Designing a nanobody against a Burkholderiaceae DUF1835 protein

The surface this nanobody covers is a patchwork of helices and loops on a DUF1835 domain-containing protein from Burkholderiaceae. It offers small alanines, flexible methionines and a tryptophan, interspersed with charged side chains and backbone groups available for hydrogen bonding.

Target sequence: MSTIHLTNGDVAAESLRTALRDAGRSDRVHALRDDLAVGPLRGVDDAPDVRADFWDRVSADTRRDFLREIREQDAALESIVRAEVNLVVWHGDSASDQLMLRRVCYHLRNNPQRLNEVRLSIRDLTDPGAWAHSRKDRATSVGMFAPAVLQDRLADAAPISVLRISRLALEWQEVKHANGETRRWRDNTFTSGSFAELDALILEHATEDWQPAARVAAALMAAEFGFLVSDSIVLWRMRELAAARRIKLRGDANAWRTLELCAAFAPCPH

Starting nanobody: QVQLVETGGGLVQPGGSLRLSCTASGFLLSAFPTTWYRQAPGKQRELVAVIFSGSGSTNYTDSVRGRFTISRDNTKNMVYLQMNSLKPEDTAVYYCNVIILNSWGQGTQVTVSS

Co-folded model of the target and the binder:
């Protein structure tokens, strides 16, 4: 009878709440908040500290309690699994959205009749010609879409077949077992990777002169790694490279506003 | 075919101000890091300002720091570049770019001359 919509991230959830409200619907929306494309996944369904410890290392905000946040998310997901409601999973072609979908299918694999999905892709934003020259990896997340686009797709919710649920659940277990540092999504396939790929691109852009770190971050976020790279991940990798003396940073390394970067092995103007 | 639209350019005297606007249809600018770039005649395109989607943190190239402000209005789905204390060296075509989409519009001309 009642329906819960699942989204990856709060931006997607707020857009969908607006779309539902504008459509005169009172369905609940629940945001899952962990970007599963990055960081360790082994044991993620068993212990919250795996992901909490990772985000503690990434985040500059020492006031956040990631362990508490993840415990609350896990408890909410468990409650949703036990509830007798229809579930609609909204997902785009980003690695993070596809991992969220697979995790949900894994947790609900014994209740397949409850699972429905709405699939969004880059082709749903504008006419197909406008997107043909954008990203080759076609990475999109539901949070990219305006509420009016989501409203038009409410009627497109469709059951996920038992076979598809089983396949997606197995893929979730395979990605957890591989336990890479990153995982890209391309051609309906996950491939594990490492932060070394991001680090290499940061190093490639470092020059002998001081430059705004945000310029290098823009280049990384435009790159087609097969997952959407957040600015918090880029900033964290820059801090890690600086601690390893592979680049130099000056300014507040916890924010972009004044942060500059240069190569560690070239003269830097003072 | 690109759905990013820059407006607000024009002719202005040195020391004047302009406000550039960037909008998109069908998707949320708040979900993307959004940049302003500029290209003067015969020069390479250079980063002017960026606003990041998560934190809302901003950054500027040194030549505009303190004079230009990038901001976002989520209710209007717009990103702005407020340009104050304009100098002749700010003369360029200004482009809004959304990093994740890697798309460029036609730009808007800013000319600073007496």

All structures and binding outcomes here are computed, and none has been checked by experiment. Numbering runs sequentially along each chain rather than by an antibody scheme. Val11 and all residues numbered above 114 are the target's, and the others named are the binder's. Each design is built on and compared with the current lead, which at first is the starting nanobody.

Q: Is the Gly54 to Val variant going to bind the target worse?

A: Yes, the prediction is worse. In the CDR2 loop, Gly54 only grazes the target's Asp231. With valine the complex cannot be placed reliably, so there are no new contacts to interpret. A branched side chain may not fit, or the loop may need glycine's backbone freedom. Gly54 stays.

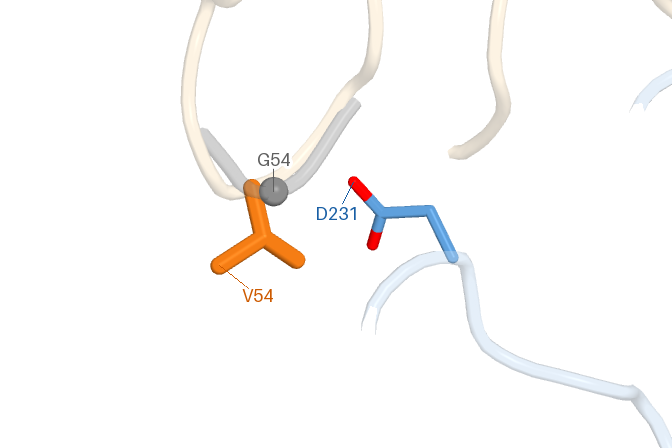
Gly54 to Val beside the target's Asp231, with the old residue in gray, the new one in orange and the target's residues in blue. Here and below, any dashes link polar atoms that lie close in one sampled model; only those that persist from model to model count as bonds in the text.

Q: Taken together, do Thr58 to Glu and Ile100 to Trp rate as positive, negative or null for affinity?

A: Positive, by prediction. In CDR2, Thr58 makes a backbone hydrogen bond with the target's Arg257, whereas glutamate forms a salt bridge with it. In CDR3, Ile100 rests against Arg135, Met144 and Leu228. The larger tryptophan extends the packing to Met221, Val229 and Ser230, hydrogen-bonds to the Val229 backbone, and bonds to Arg135 through its own backbone. Either replacement could be responsible, and both enter the current lead.

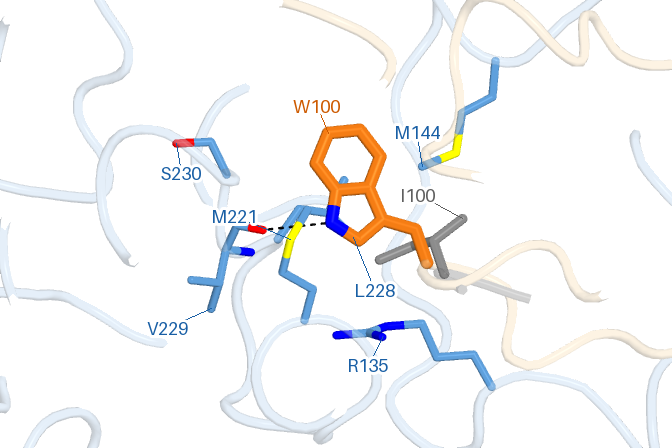
Ile100 to Trp among the target's Arg135, Met144, Met221, Leu228, Val229 and Ser230.

Q: Does Gly54 to Ser, paired with Glu58 to Gln, do anything to binding at all?

A: Not really, it is predicted to be neutral. Ser54 hydrogen-bonds to the target's Asp231, where glycine has no stable contact, while uncharged Gln58 gives up the Arg257 salt bridge. Elsewhere, CDR1 gains packing and some other contacts lapse. Gains and losses may cancel, or neither replacement may matter much. Neither is kept.

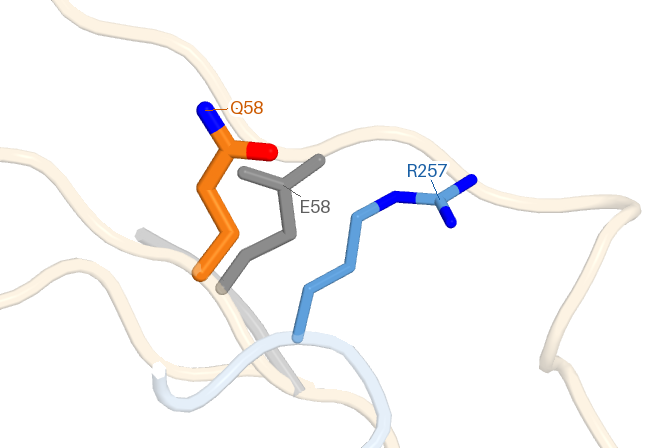
Glu58 to Gln next to the target's Arg257.

Q: Does the Ser57 to Gly variant hold on to the target more tightly?

A: Seemingly not; its modelled grip stays similar. Ser57 in CDR2 lies against the target's Trp256, and glycine loses that contact, which suggests the serine side chain contributes little. The current lead is unchanged.

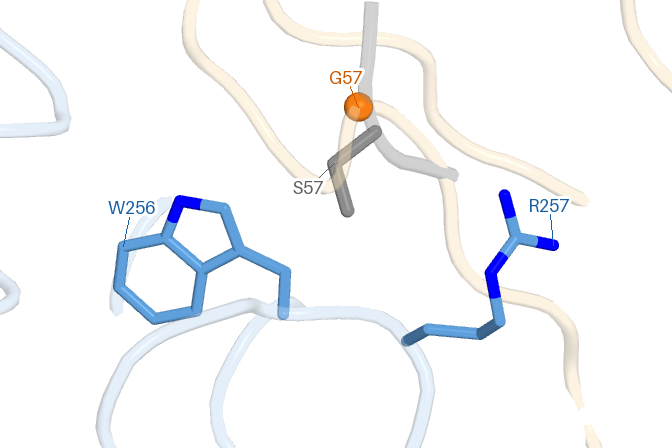
Ser57 to Gly near the target's Trp256 and Arg257.

Q: Is the Trp100 to Gln variant going to bind worse?

A: No, about equally in the prediction. Glutamine gives up packing against the target's Met144 and Leu228 through Ser230, but retains the Met221 contact and the hydrogen bonds to Arg135 and the Val229 backbone. Both side chains carry an NH donor, so reaching that backbone may matter more than aromatic bulk. Trp100 stays.

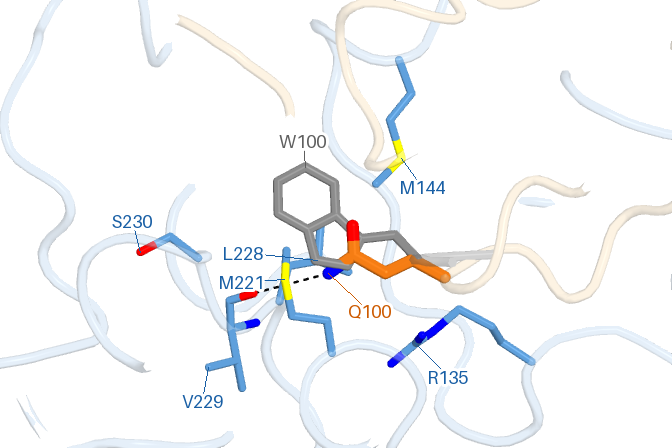
Trp100 to Gln with the target's Arg135, Met144, Met221 and Leu228 through Ser230.

Q: Is Ser57 to Trp positive, negative or null for affinity?

A: Negative, as computed. Tryptophan keeps serine's contact with the target's Trp256 and adds Ala255. Over in CDR3, however, Trp100 loses its hold on Val229 and its bond to Arg135. The bulky ring may shift how the whole nanobody sits, and it is dropped.

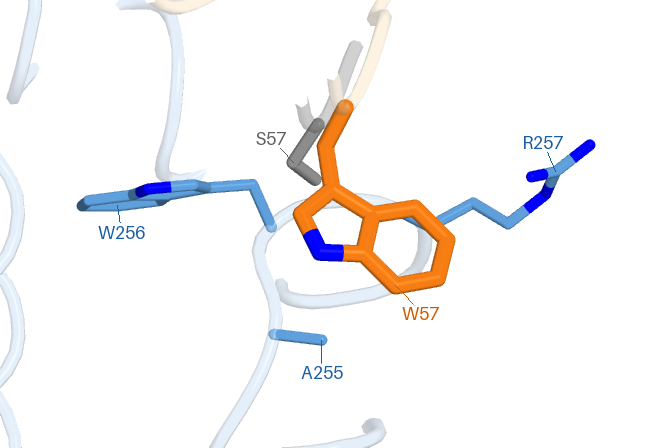
Ser57 to Trp beside the target's Ala255, Trp256 and Arg257.

Q: Does Ser57 to Trp do anything to binding when combined with Ile99 to Val?

A: Yes, the pair weakens predicted binding. Trp57 spreads beyond the target's Trp256 to Ala255 and Arg257. In CDR3, Ile99 covers Ala218, Met221 and Ala222, and the shorter valine no longer reaches Ala218. Since Trp57 is already unfavorable alone, valine's share is unclear. Neither is carried forward.

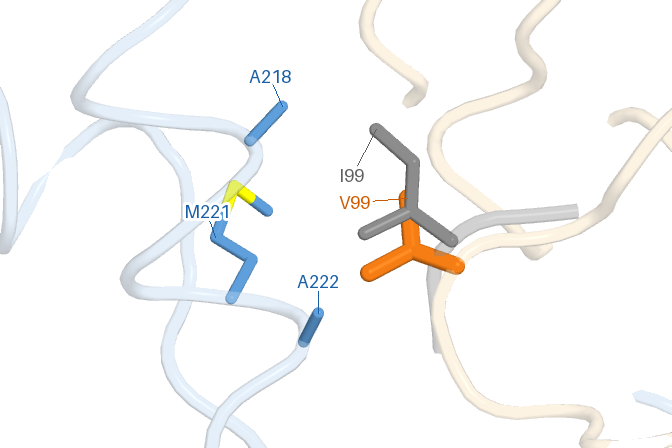
Ile99 to Val against the target's Ala218, Met221 and Ala222.

Q: Does the design with Ala31 to Gln and Phe32 to Trp hold on more tightly?

A: Seemingly not; its modelled grip loosens. In CDR1, Gln31 presses on the target's Val11, which alanine only brushes, and Trp32 adds Gly143 to phenylalanine's Met144 contact. Meanwhile Trp100 again loses Val229 and its bond to Arg135. The combined bulk may displace CDR3, and both replacements are discarded.

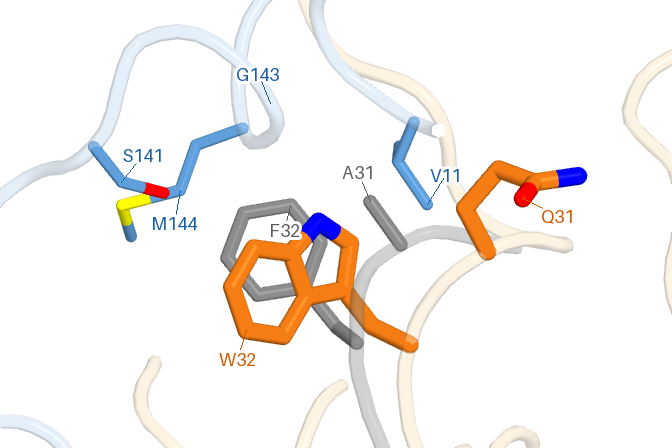
Ala31 to Gln and Phe32 to Trp with the target's Val11, Ser141, Gly143 and Met144.

Q: Is the Ser30 to Leu variant going to bind the target worse?

A: No, it is predicted to bind better. Ser30 in CDR1 has no lasting partner, while leucine settles against the target's Val11. Pairing these nonpolar side chains plausibly explains the gain, and Leu28 and Ala31 also pick up packing against Phe145 and Met144, respectively. Some contacts fade, including the bond from Trp100 to Arg135, so that bond seems dispensable. Leu30 joins the current lead.

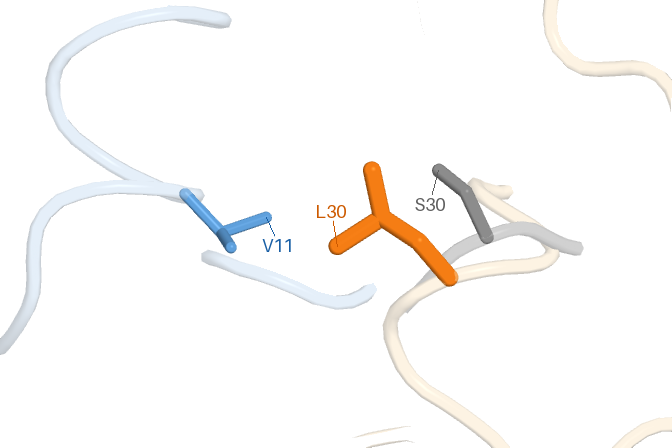
Ser30 to Leu beside the target's Val11.

Q: How does Phe52 to Leu rate for affinity: positive, negative or null?

A: Negative, going by the prediction. The Phe52 ring in CDR2 spans the target's Ala214, Ala217, Met221, Asp231 and Trp256. Leucine gains Ala218 but leaves Ala217, Met221 and Asp231, and nearby hydrogen bonds to the Trp256 and Arg257 backbone disappear. A broad, flat ring apparently fills this site better than a branched chain. Phe52 stays.

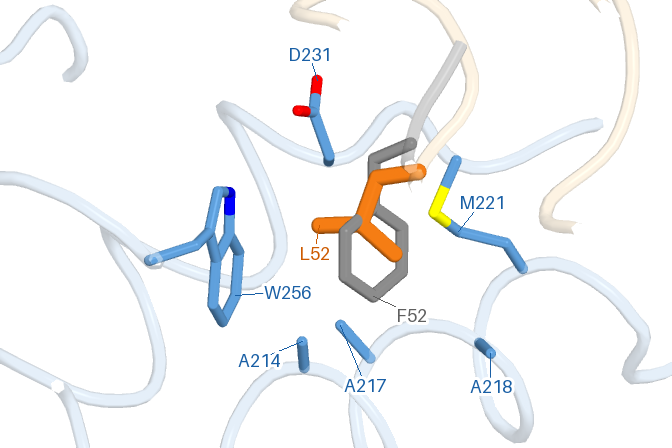
Phe52 to Leu among the target's Ala214, Ala217, Ala218, Met221, Asp231 and Trp256.

Q: Does Pro33 to Ser do anything to binding at all?

A: Yes, it strengthens predicted binding. Pro33 in CDR1 leans on the target's Met221, which serine hardly reaches. The framework residues Val2 and Leu47 regain contacts while others are lost, so the contacts give no clear explanation. Removing proline's backbone constraint might help the loop settle. Ser33 is carried forward.

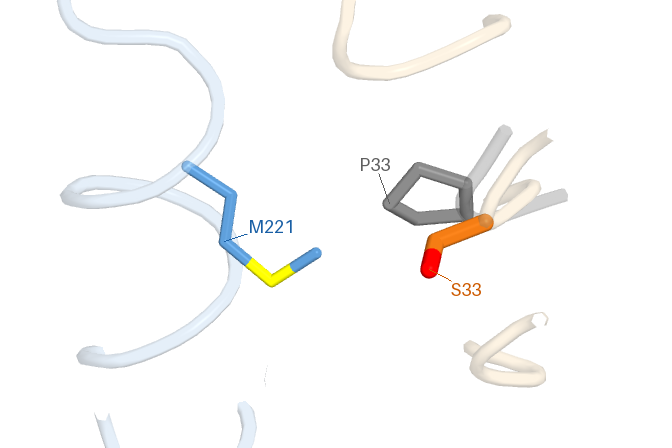
Pro33 to Ser near the target's Met221.

Q: Does the Phe52 to Met variant hold on to the target more tightly?

A: Seemingly not; its computed grip loosens greatly. Methionine keeps the target's Ala214, Asp231 and Trp256 but loses Ala217 and Met221. Though hydrophobic, a slender, flexible chain probably cannot reproduce the ring's rigid packing surface. The current lead keeps phenylalanine.

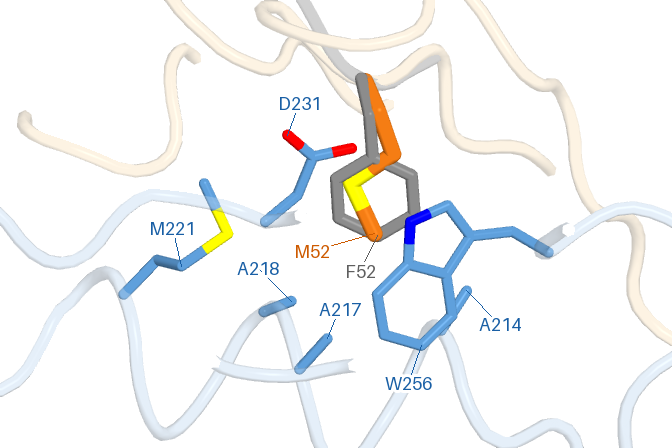
Phe52 to Met with the target's Ala214, Ala217, Ala218, Met221, Asp231 and Trp256.

Q: Is the Phe27 to Ile variant going to bind worse?

A: No, better, according to the prediction. Both side chains at this CDR1 position merely skim the target's Leu125, Met144, Phe145 and Ala146. Elsewhere, Ser57 gains a hydrogen bond to the Arg257 backbone and Leu28 loses packing against Ala146. The local contacts do not explain the gain, which may come from loop shape. Ile27 enters the current lead.

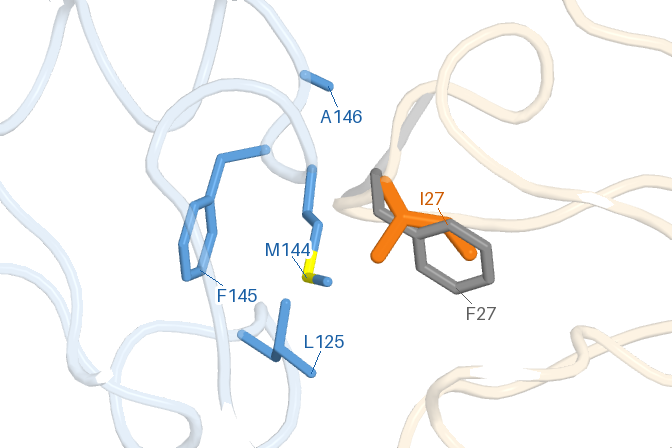
Phe27 to Ile near the target's Leu125, Met144, Phe145 and Ala146.

Q: Are Ala31 to Pro and Phe32 to Tyr together positive, negative or null for affinity?

A: Strongly negative, as modelled. Proline turns alanine's light touch on the target's Val11 into packing, and tyrosine keeps the Met144 contact while adding a hydrogen bond to its backbone. These gains do not account for the result. Proline may strain CDR1, or burying the tyrosine hydroxyl may be costly, but the effects cannot be separated. Both are dropped.

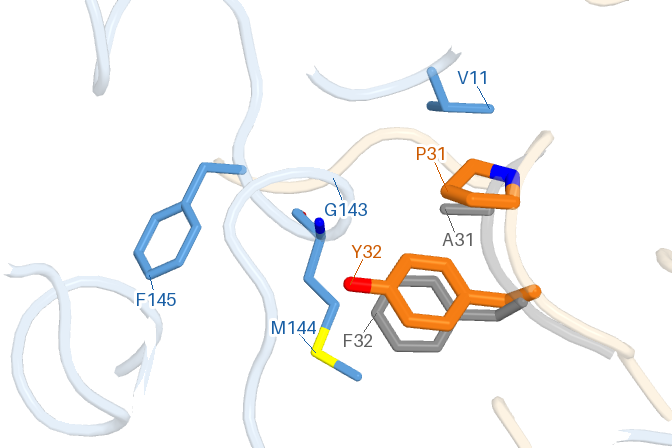
Ala31 to Pro and Phe32 to Tyr with the target's Val11, Gly143, Met144 and Phe145.

Q: Does Ala31 to Asn do anything to binding?

A: Yes, it is expected to weaken it. Where alanine sits lightly, asparagine packs against the target's Val11 and Gly143 and hydrogen-bonds to the Gly143 backbone. Gly54, however, loses its backbone bond to Asp231. The new contacts may not repay the cost of fitting a larger residue here. Ala31 stays.

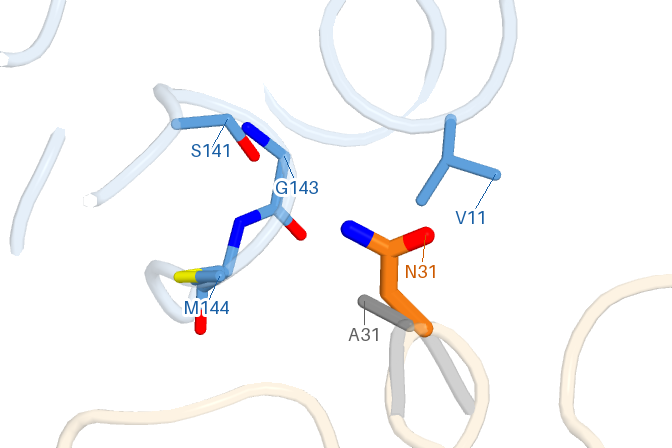
Ala31 to Asn among the target's Val11, Ser141, Gly143 and Met144.

Q: With Ser33 and Ile27 now in place, does Phe52 to Leu give a tighter hold?

A: Seemingly not; the predicted grip loosens. This time leucine retains the target's Ala217 as well as adding Ala218, but it still misses Met221 and Asp231, and Gly54 and Ser57 lose hydrogen bonds. Every replacement tried at position 52 forfeits Met221, which suggests that the ring's reach matters. Leucine is not kept.

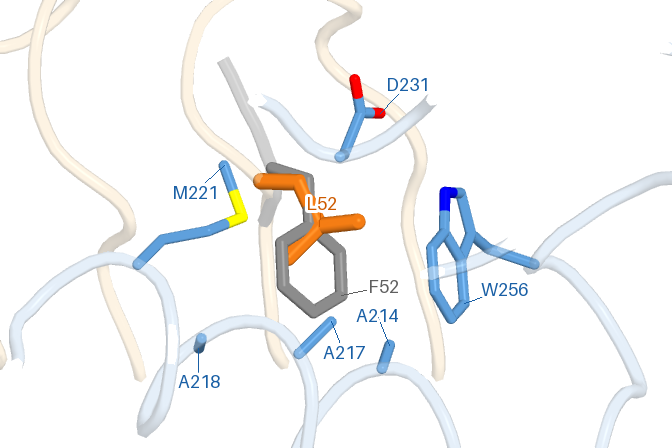
Phe52 to Leu beside the target's Ala214, Ala217, Ala218, Met221, Asp231 and Trp256.

The best design overall carries Phe27 to Ile, Ser30 to Leu, Pro33 to Ser, Thr58 to Glu and Ile100 to Trp. It is predicted to bind far better than the starting nanobody, with a confidently modelled interface.

Final sequence: QVQLVETGGGLVQPGGSLRLSCTASGILLLAFSTTWYRQAPGKQRELVAVIFSGSGSENYTDSVRGRFTISRDNTKNMVYLQMNSLKPEDTAVYYCNVIWLNSWGQGTQVTVSS

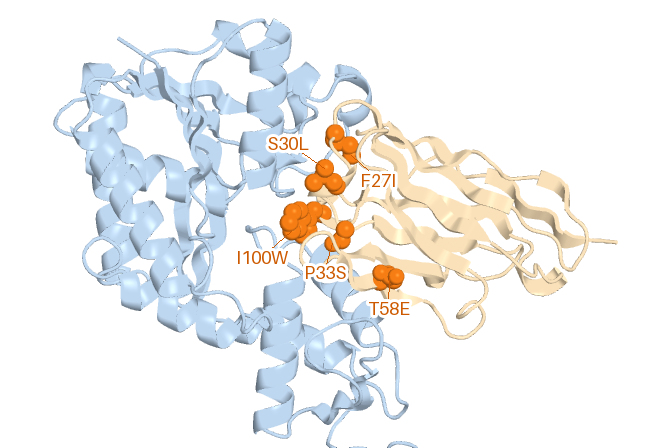
The final complex, with the target in pale blue, the binder in pale orange and the side chains that differ from the start as orange spheres.

Against this target, the predictions favor nonpolar packing around the helix bearing Met221, flanked by hydrogen bonds to the backbone of the target's loops. The clearest preference is for phenylalanine at binder position 52. Ile99 covers the same helix, and position 100 accepts tryptophan or glutamine, both able to bond to the Val229 backbone. In CDR2, Gly54 and Ser55 engage the target's Asp231, while Ser57 and Asn59 hold the backbone of Trp256 and Arg257. The value of Glu58 is uncertain, since it is never tested alone and its salt bridge is not among the final contacts.

In CDR1, Gly26 and Leu28 pair with the target's backbone and Phe32 rests on Met144. Here the predictions favor leucine at position 30 against the target's Val11, a small alanine at 31, and isoleucine at 27 and serine at 33, the last two probably acting indirectly. They disfavor leucine or methionine at 52, valine at 54, tryptophan at 57, asparagine at 31, and enlarging 31 and 32 together. Several of those replacements add local contacts while others vanish farther away, so a new contact is best judged by how the whole interface responds.